# Minibinder mutants against a PLAT domain-containing protein

The target is a PLAT domain-containing protein from Planctomycetota.

Target sequence: MTKESAICIRLISDSDHFDLGDTLSGEFFVDTEDPGSIRAVEISVLWYTEGKGEEDLDVHFFKRIGNDNGDFVDMRQSQGFSTALPTSPLSYDGVIVKIHWCVRIRVFLKGGRDFSSERSFWLGRVPRGQAVEAQQDCSADDAEQQH

Starting binder, the first parent: NALETLLYLIYKKYKKIKKDNDDDDDDVDSVLNLLYYYYKKNKKNDDPETALKVADIAEKQLQ

Predicted structure:
């Protein structure tokens, strides 16, 4: 009956693991019945920490695609992004701290709503032996919180 | 440097753990010296695998 909008993110790689200095390339689109409601989209490649205390977070790559000047971009069509990855911080699954890397897509709607989706990836260590074909990752609109 | 960043982030979270437990400041100072030792000993090894192994060793020393 009612279909929620979704953000579909695809990394152009055979795996979700990357070496330092690799180029991260990807595509996304917004699966929506109302593309005209989209005011802007932001693409971020970022890392953040998990553990006690405040979250550390830093944005490595940022791009905004907006309709601010009346130009329309149909976000149902695939949008590309690409950035060279840095040499630090590494992804890390520690006991005291965890360090996560992701691509985050944030969609801003007319009327002040926004929603987002993330695609996690690993920077710096190639794990043993899982052949995983590239897979489209689509998430429904579920984030209404504003900060 | 990948190792330096890892050890710094470990230190930040460890310091918060000790502060929440109201532990002795000397323990925090000793940890900083230990992490600096690991950094100095390994700073020429820019290899990610080495950095992750050193970070794991440091975390185990703090546990």
């Amino acid at each position: 009956m009612t279909k929620e909008s979704a953000i579909c993110i695809r990394l152009i790689s055979d795996s979700d693991h990357f070496d330092l200095g690799d180029t991260l390339s990807g595509e996304f689109f917004v699966d929506t019945e109302d593309p005209g409601s989209i005011r802007a989209v932001e693409i971020s490649v970022l890392w953040y920490t998990e553990g006690k205390g405040e979250e550390d977070l830093d944005v490595h790559f940022f791009k905004r695609i907006g309709n601010d000047n009346g130009d329309f971009v149909d976000m149902r069509q695939s949008q590309g992004f690409s950035t060279a990855l840095p040499t630090s911080p590494l992804s890390y699954d520690g006991v005291i701290v965890k360090i996560h890397w992701c691509v985050r897509i944030r969609v801003f709607l007319k009327g002040g709503r926004d929603f987002s989706s993330e695609r996690s990836f690993w920077l710096g260590r190639v794990p043993r032996g899982q052949a995983v074909e590239a897979q489209q990752d689509c998430s429904a609109d579920d984030a209404e919180q504003q900060h | 440097n990948a190792l330096e960043t890892l050890l710094y982030l470990i230190y930040k979270k460890y310091k918060k753990i000790k502060k929440d437990n109201d532990d002795d400041d000397d323990d925090v100072d000793s940890v900083l010296n230990l992490l600096y030792y690991y950094y100095k000993k390994n700073k020429k090894n820019d290899d990610p695998e080495t950095a992750l192994k050193v970070a794991d060793i440091a975390e185990k020393q703090l546990q």

Every structure here, and every gain, loss or neutral effect, is a computational estimate rather than a measurement.

## Helix 1 and the target's strands and loops

The binder's L9 rests on target W47, T49, D56 and I99, and its D20 forms a salt bridge with target K52. Is L to R at position 9, with D to E at position 20, predicted to be enhancing, neutral or detrimental?

Prediction: Strongly detrimental, with no reliable pose. Glutamate keeps the negative charge, so the likelier cause is arginine bringing a charge into a partly hydrophobic site.

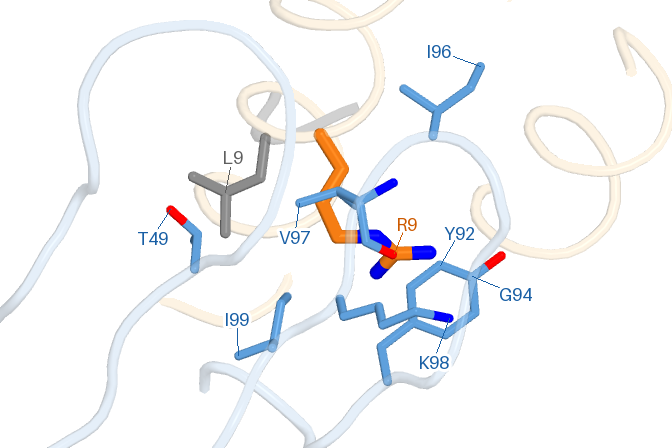
L to R at position 9, overlaid on the parent's pose near target T49, V97 and I99, with the old side chain gray, the new one orange and target residues blue. Throughout, dashed lines are the polar contacts of just the one model drawn; only those that persist from model to model count as bonds in the text.

Besides L9's site on the strands, the binder's K13 hydrogen-bonds to the backbone of target K52 and E54, and its L52 lies against target L90, Y92 and R125. Do L to V at position 9, K to Y at 13 and L to E at 52 reduce predicted affinity?

Prediction: Yes, sharply, and the binder cannot be placed with confidence. Valine is shorter, tyrosine lacks lysine's amine, and glutamate is charged, so any of them could be responsible.

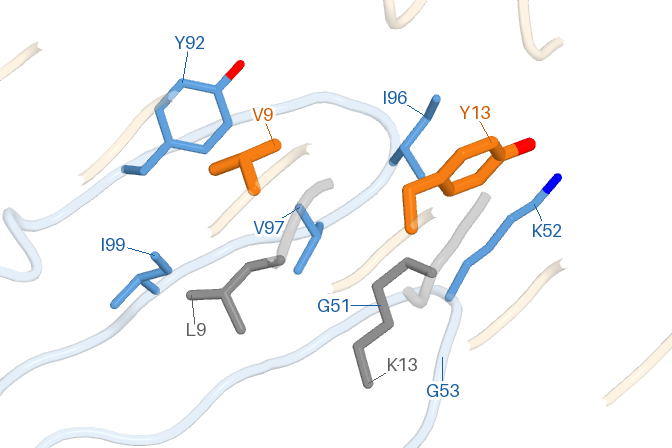
K to Y at position 13 and L to V at 9, with target G51, K52, I96 and I99.

The binder's L6 touches target Y92, while K13, alongside its hydrogen bonds, lies against target G51, K52, I96 and V97. Are L to A at position 6 and K to R at 13 a help, a hindrance or neither?

Prediction: A major hindrance, leaving the pose uncertain. Alanine may not reach Y92, and arginine's broad tip may not fit where lysine's amine does.

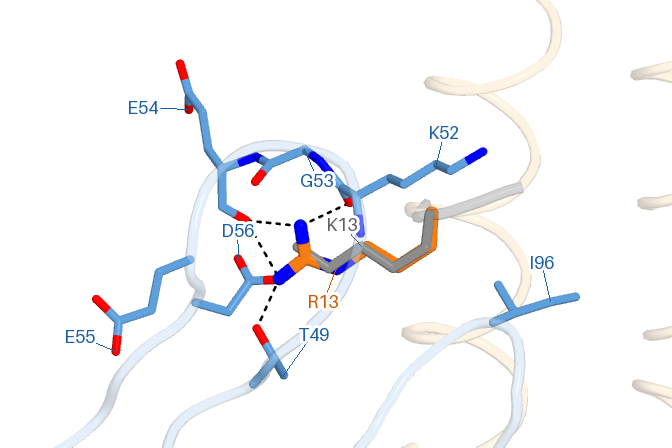
K to R at position 13, with target K52, G53, E54 and D56.

## Helix 3 and the loop around target Y92

The binder's E59 hydrogen-bonds to target Y92 and the backbone of V95, I96 and V97. Its K16 touches target K52 and G53, and its L52 covers L90 and Y92. How does predicted affinity change with K to T at position 16, L to W at 52 and E to L at 59?

Prediction: It falls steeply, and no dependable pose emerges. Leucine's side chain cannot accept the loop's hydrogen bonds, though tryptophan's bulk may also contribute.

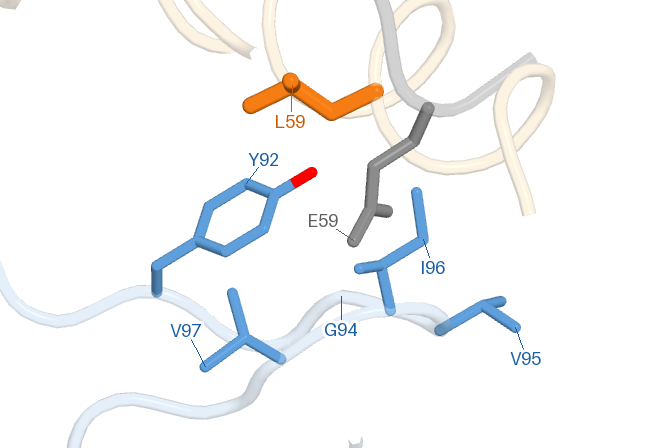
E to L at position 59, with target Y92 and G94 through V97.

The binder's D56 and E59 both hydrogen-bond to target Y92. What is the modelled outcome of D to H at position 56 and E to R at 59?

Prediction: A large reduction, without a trustworthy pose. Arginine donates hydrogen bonds, which probably suits it poorly to backbone NH groups that need an acceptor.

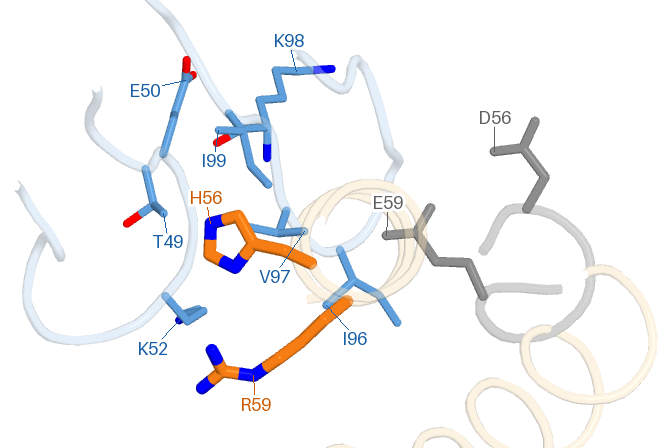
E to R at position 59 and D to H at 56, overlaid on the parent's pose near target K52, I96 and V97.

The binder's K16 lies along target K52 and G53, A51 grazes target L90, and Q63 grazes target V95. How would you classify K to E at position 16, A to T at 51 and Q to Y at 63?

Prediction: Neutral, so the parent stays. E16 keeps the same neighbours, T51 meets L90, and Y63 reaches V95 and I96, while the binder's D56 loses a hydrogen bond to Y92. Gains and losses may cancel, and position 16 appears not to need a positive charge.

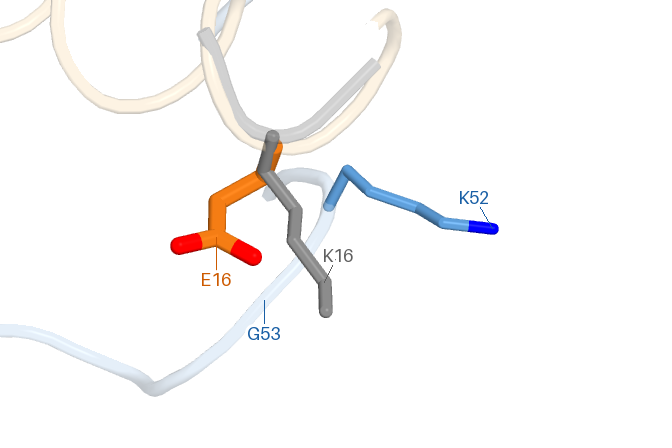
K to E at position 16, with target K52 and G53.

The binder's A55 sits against target Y92 and hydrogen-bonds to it through its backbone, beside the loop-binding E59. Do A to Y at position 55 and E to W at 59 lower predicted affinity?

Prediction: Yes, greatly, and the binder's placement becomes unclear. The rings may crowd Y92, and tryptophan cannot reproduce the carboxylate's bonds.

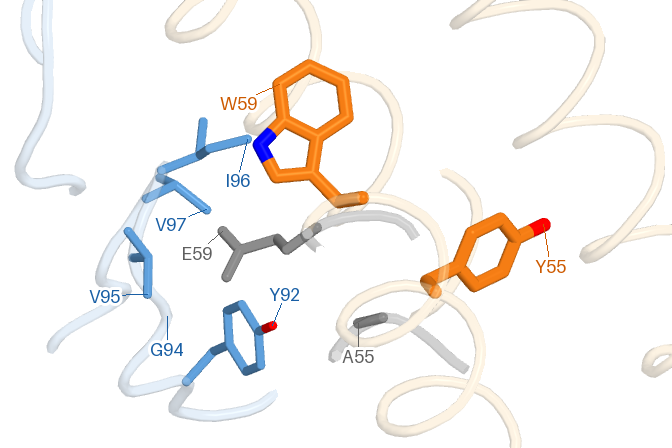
E to W at position 59 and A to Y at 55, overlaid on the parent's pose by target Y92, V95 and I96.

The binder's P48 contacts target L20, L90 and G124, E59 holds the loop backbone, and Q63 brushes V95. What is the verdict on P to Y at position 48, E to S at 59 and Q to D at 63?

Prediction: A serious hindrance, with no convincing pose. Serine is polar but probably too short to stand in for glutamate, although the other replacements cloud the explanation.

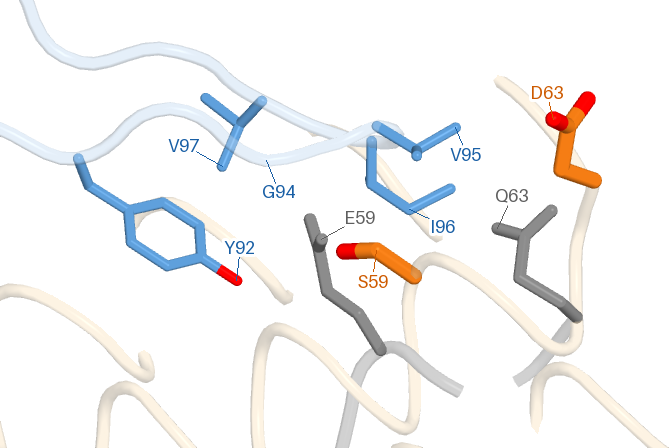
E to S at position 59 and Q to D at 63, with target Y92, V95 and I96.

## Where both helices meet the target

The binder's K13 bonds to the backbone of target K52 and E54, and E59 to that of V95 through V97. What happens to predicted affinity with K to L at position 13 and E to I at 59?

Prediction: It drops heavily, and no pose is credible. Both new side chains are hydrophobic, which would leave those target backbone groups without partners.

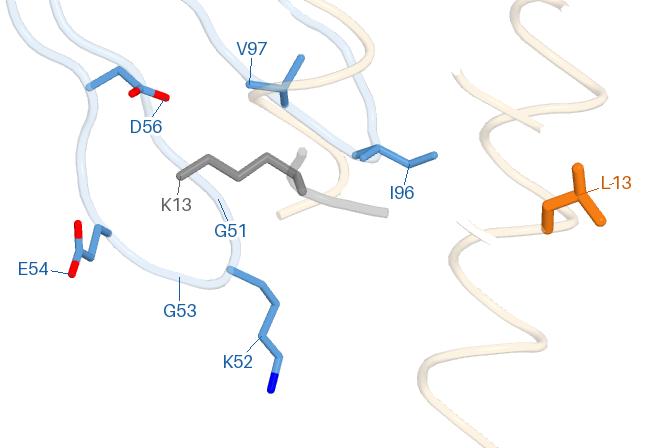
K to L at position 13, overlaid on the parent's pose among target G51, K52, E54 and V97.

The binder's L9 touches target W47, T49, D56 and I99, and K16 touches target K52 and G53. What is the computed outcome of L to F at position 9 and K to Q at 16?

Prediction: An improvement, and this mutant becomes the parent. F9 keeps W47, T49 and D56 and trades I99 for V97, while Q16 keeps lysine's contacts. The ring plausibly fills the site beside W47 better, though glutamine may share the credit.

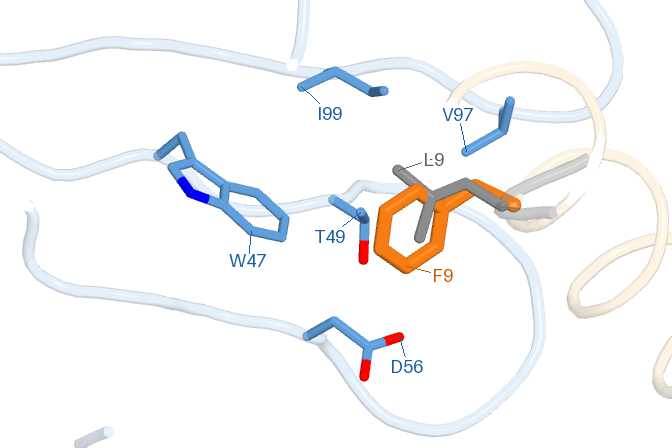
L to F at position 9, with target W47, T49, D56, V97 and I99.

The binder's L6 meets target Y92, I17 meets target K52, and E59 bonds to the loop. Are L to F at position 6, I to A at 17 and E to F at 59 expected to be enhancing, neutral or detrimental?

Prediction: Severely detrimental, with the pose unresolved. Losing the carboxylate is again the leading suspect, though crowding at 6 or lost contact at 17 could add to it.

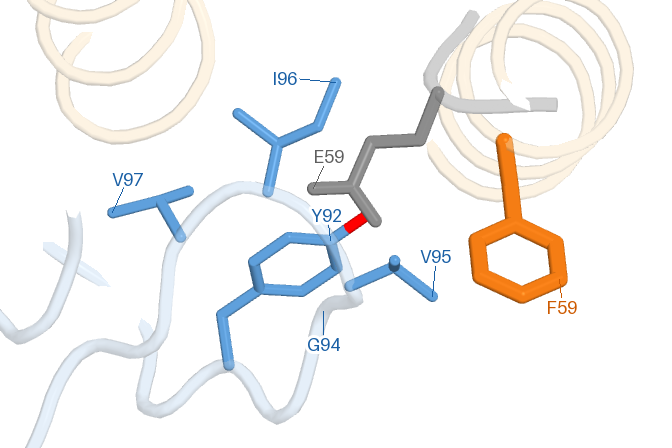
E to F at position 59, overlaid on the parent's pose by target Y92 and G94 through V97.

The binder's I10 lies against target Y92 and I96, and L52 against target L90 and Y92. Do I to L at position 10 and L to R at 52 weaken predicted binding?

Prediction: No, it seems steady, and the parent is kept. L10 shifts to I96 and V97. R52 retains leucine's contacts, reaches W122 and G124, and hydrogen-bonds to the backbone of target S91, L123 and G124, while binder D56 settles against Y92. Losses may offset this: F9 leaves V97, the binder's Y14 leaves I96, and E59 drops its bond to Y92.

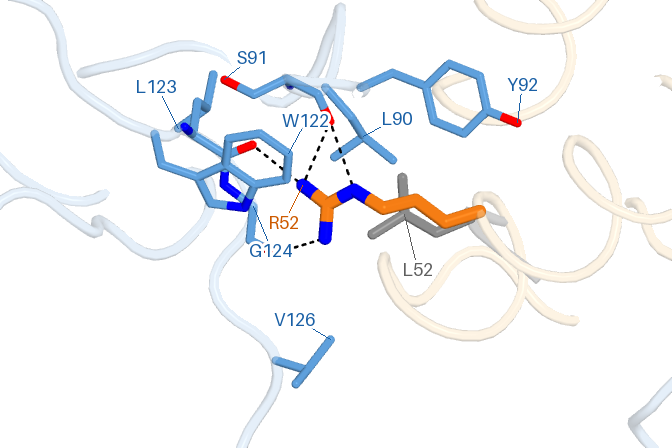
L to R at position 52, with the parent overlaid on the new pose near target L90, S91, W122 and G124.

The binder's K13 and E59 hold their target loops, while its D56 only skims Y92 in this parent. Do K to H at position 13, D to M at 56 and E to W at 59 help, hinder or do neither?

Prediction: They hinder greatly, and no reliable pose is found. Histidine has less reach than lysine and tryptophan has no carboxylate, so both sets of backbone bonds are probably disrupted.

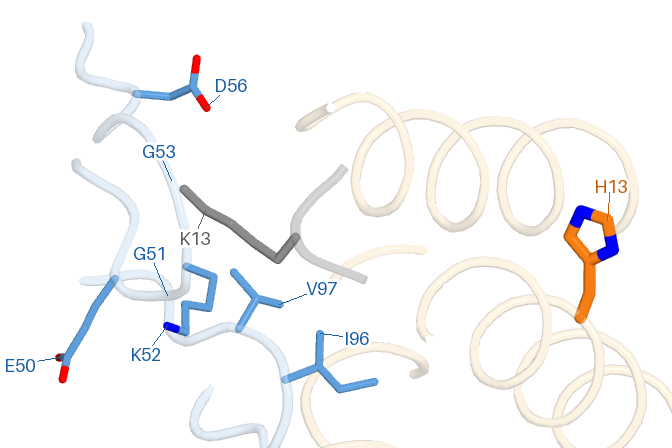
K to H at position 13, overlaid on the parent's pose near target G51, K52, D56 and V97.

## Target L90 and the neighbouring surface

The binder's A2, P48 and L52 all touch target L90, with P48 also on L20 and L52 on Y92. How does predicted affinity respond to A to S at position 2, P to F at 48 and L to N at 52?

Prediction: It falls. S2 adds a hydrogen bond to the target's T87 backbone and F48 extends to G124, R125 and V126, but N52 loses L90 and binder I10 loses Y92. The additions may not repay the thinner hydrophobic cover or the loss of proline's rigidity.

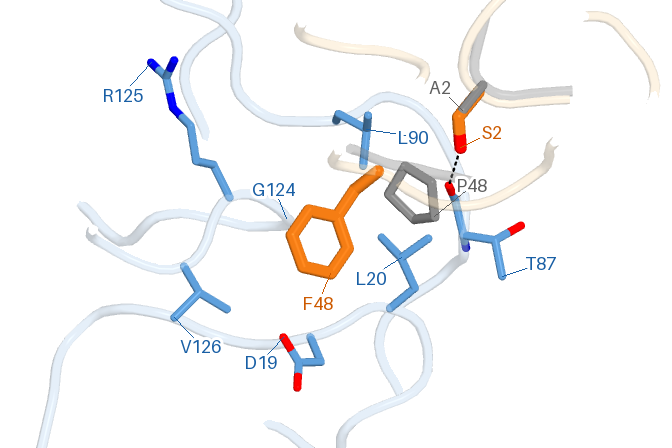
P to F at position 48 and A to S at 2, with target L20, T87, L90 and R125.

The binder's A2 touches target L90, and its D47, in a loop, has no lasting target contact. What is the modelled outcome of A to M at position 2 and D to T at 47?

Prediction: An improvement, and both are carried into the new parent. M2 spans target L20 and L90, which a long hydrophobic side chain likely covers better. T47 remains out of contact, though it could act through the binder's fold.

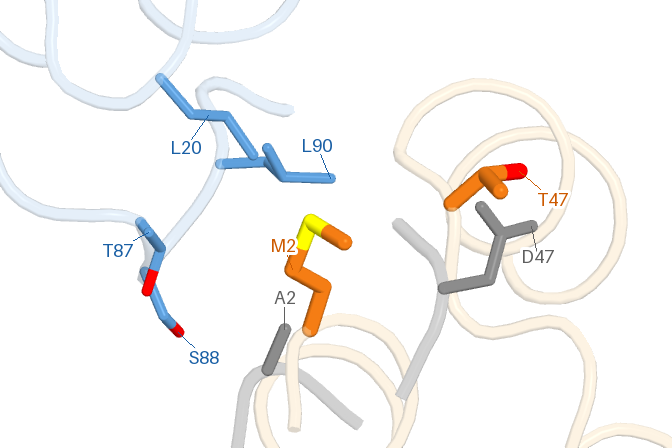
A to M at position 2 and D to T at 47, with target L20, T87, S88 and L90.

The binder's L6 touches target Y92, K12 forms a salt bridge with target D56, and P48 meets L20 and L90. How would you classify L to Y at position 6, K to Q at 12 and P to T at 48?

Prediction: Strongly detrimental. Y6 moves to P89 and I99 and bonds to the L90 backbone, T48 bonds to the T87 backbone but leaves L20, and Q12 loses the salt bridge. M2 swaps both leucines for S88, F9 gains I99, and binder T5 loses a hydrogen bond to S88. This suggests that helix 1 shifts, perhaps pushed by the tyrosine.

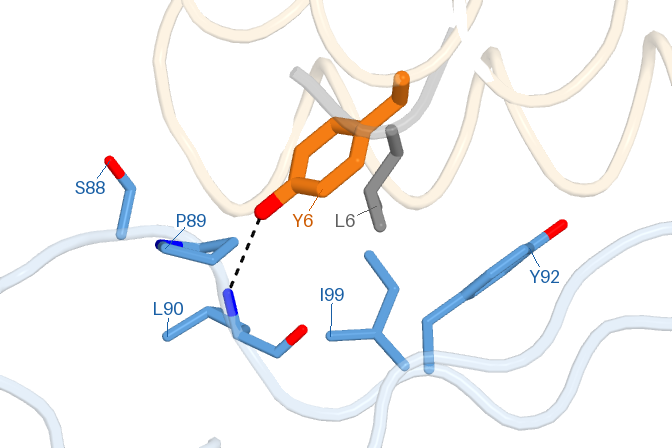
L to Y at position 6, with target P89, L90, Y92 and I99.

The binder's T5 hydrogen-bonds to target S88 and touches P89, F9 sits on W47, T49, D56 and V97, and K12 pairs with target D56. Do T to L at position 5, F to M at 9 and K to R at 12 reduce predicted affinity?

Prediction: Yes, it seems to decrease. R12 preserves the salt bridge, but L5 keeps only P89 and M9 loses T49. The missing hydroxyl and ring are the likely costs.

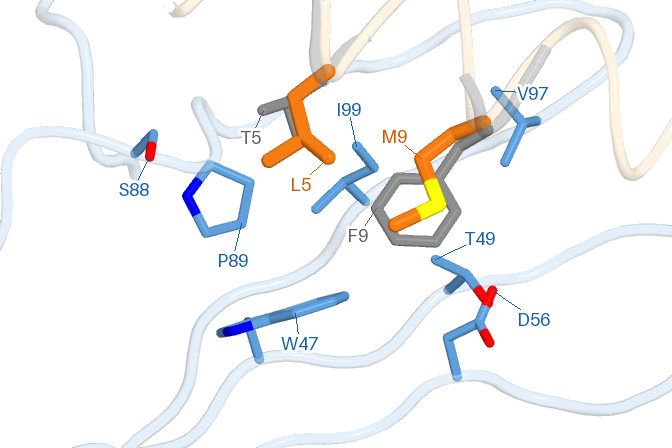
F to M at position 9 and T to L at 5, with target W47, T49, S88 and P89.

The binder's I10 now only brushes target Y92, I96 and V97, and P48 rests on L20 and L90. What is the verdict on I to V at position 10 and P to L at 48?

Prediction: A hindrance, so the parent stands. V10 touches I96, while L48 keeps L90 and trades L20 for G124 and R125. Proline may suit the start of helix 3 better, although valine's effect cannot be separated.

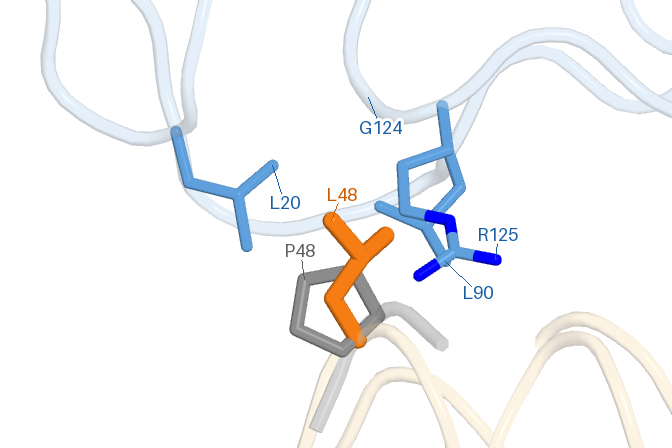
P to L at position 48, with target L20, L90, G124 and R125.

## Helices 2 and 3 away from the contact surface

The binder's S30 and V31 in helix 2 and K53 in helix 3 make no persistent target contact. How does predicted affinity change with S to K at position 30, V to A at 31 and K to A at 53?

Prediction: It rises, and all three are kept. The new residues also stay clear of the target, so contacts do not explain the gain. Steadier helices are one possibility.

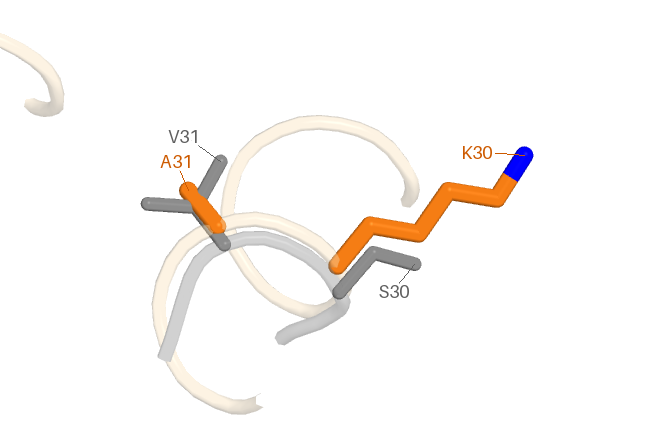
S to K at position 30 and V to A at 31, with no target residue near enough to draw.

## What this target wants

That last mutant is the best design overall, predicted to be far better than the start and to have a confident interface. It carries M2, F9, Q16, K30, A31, T47 and A53.

Final binder: NMLETLLYFIYKKYKQIKKDNDDDDDDVDKALNLLYYYYKKNKKNDTPETALAVADIAEKQLQ

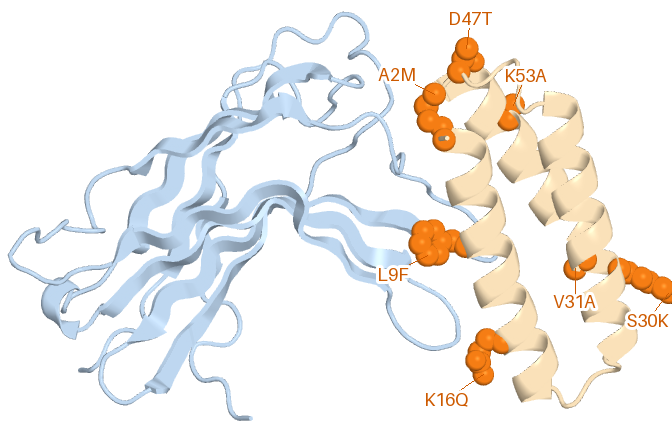
The final complex, with the target pale blue, the binder pale orange and side chains that differ from the start as orange spheres.

The predictions favor lysine at binder position 13 for the backbone of target K52 and E54, and glutamate at 59 for Y92 and the backbone of V95 through V97. Every mutant replacing either fares far worse, though always with other replacements present.

Around these anchors, they favor hydrophobic residues of suitable size: phenylalanine at 9 beside target W47, methionine at 2 and proline at 48 over L20 and L90, and leucine at 6 and alanine at 55 against Y92. Position 52 appears to accept leucine or arginine. The favored design also keeps a hydroxyl at 5 for target S88 and a positive charge at 12 for target D56, while position 16 looks tolerant.

The predictions argue against arginine or smaller side chains at 9, rings at 6 or 55, replacing the proline at 48, and trading the hydrogen bonds at 13 and 59 for bulk.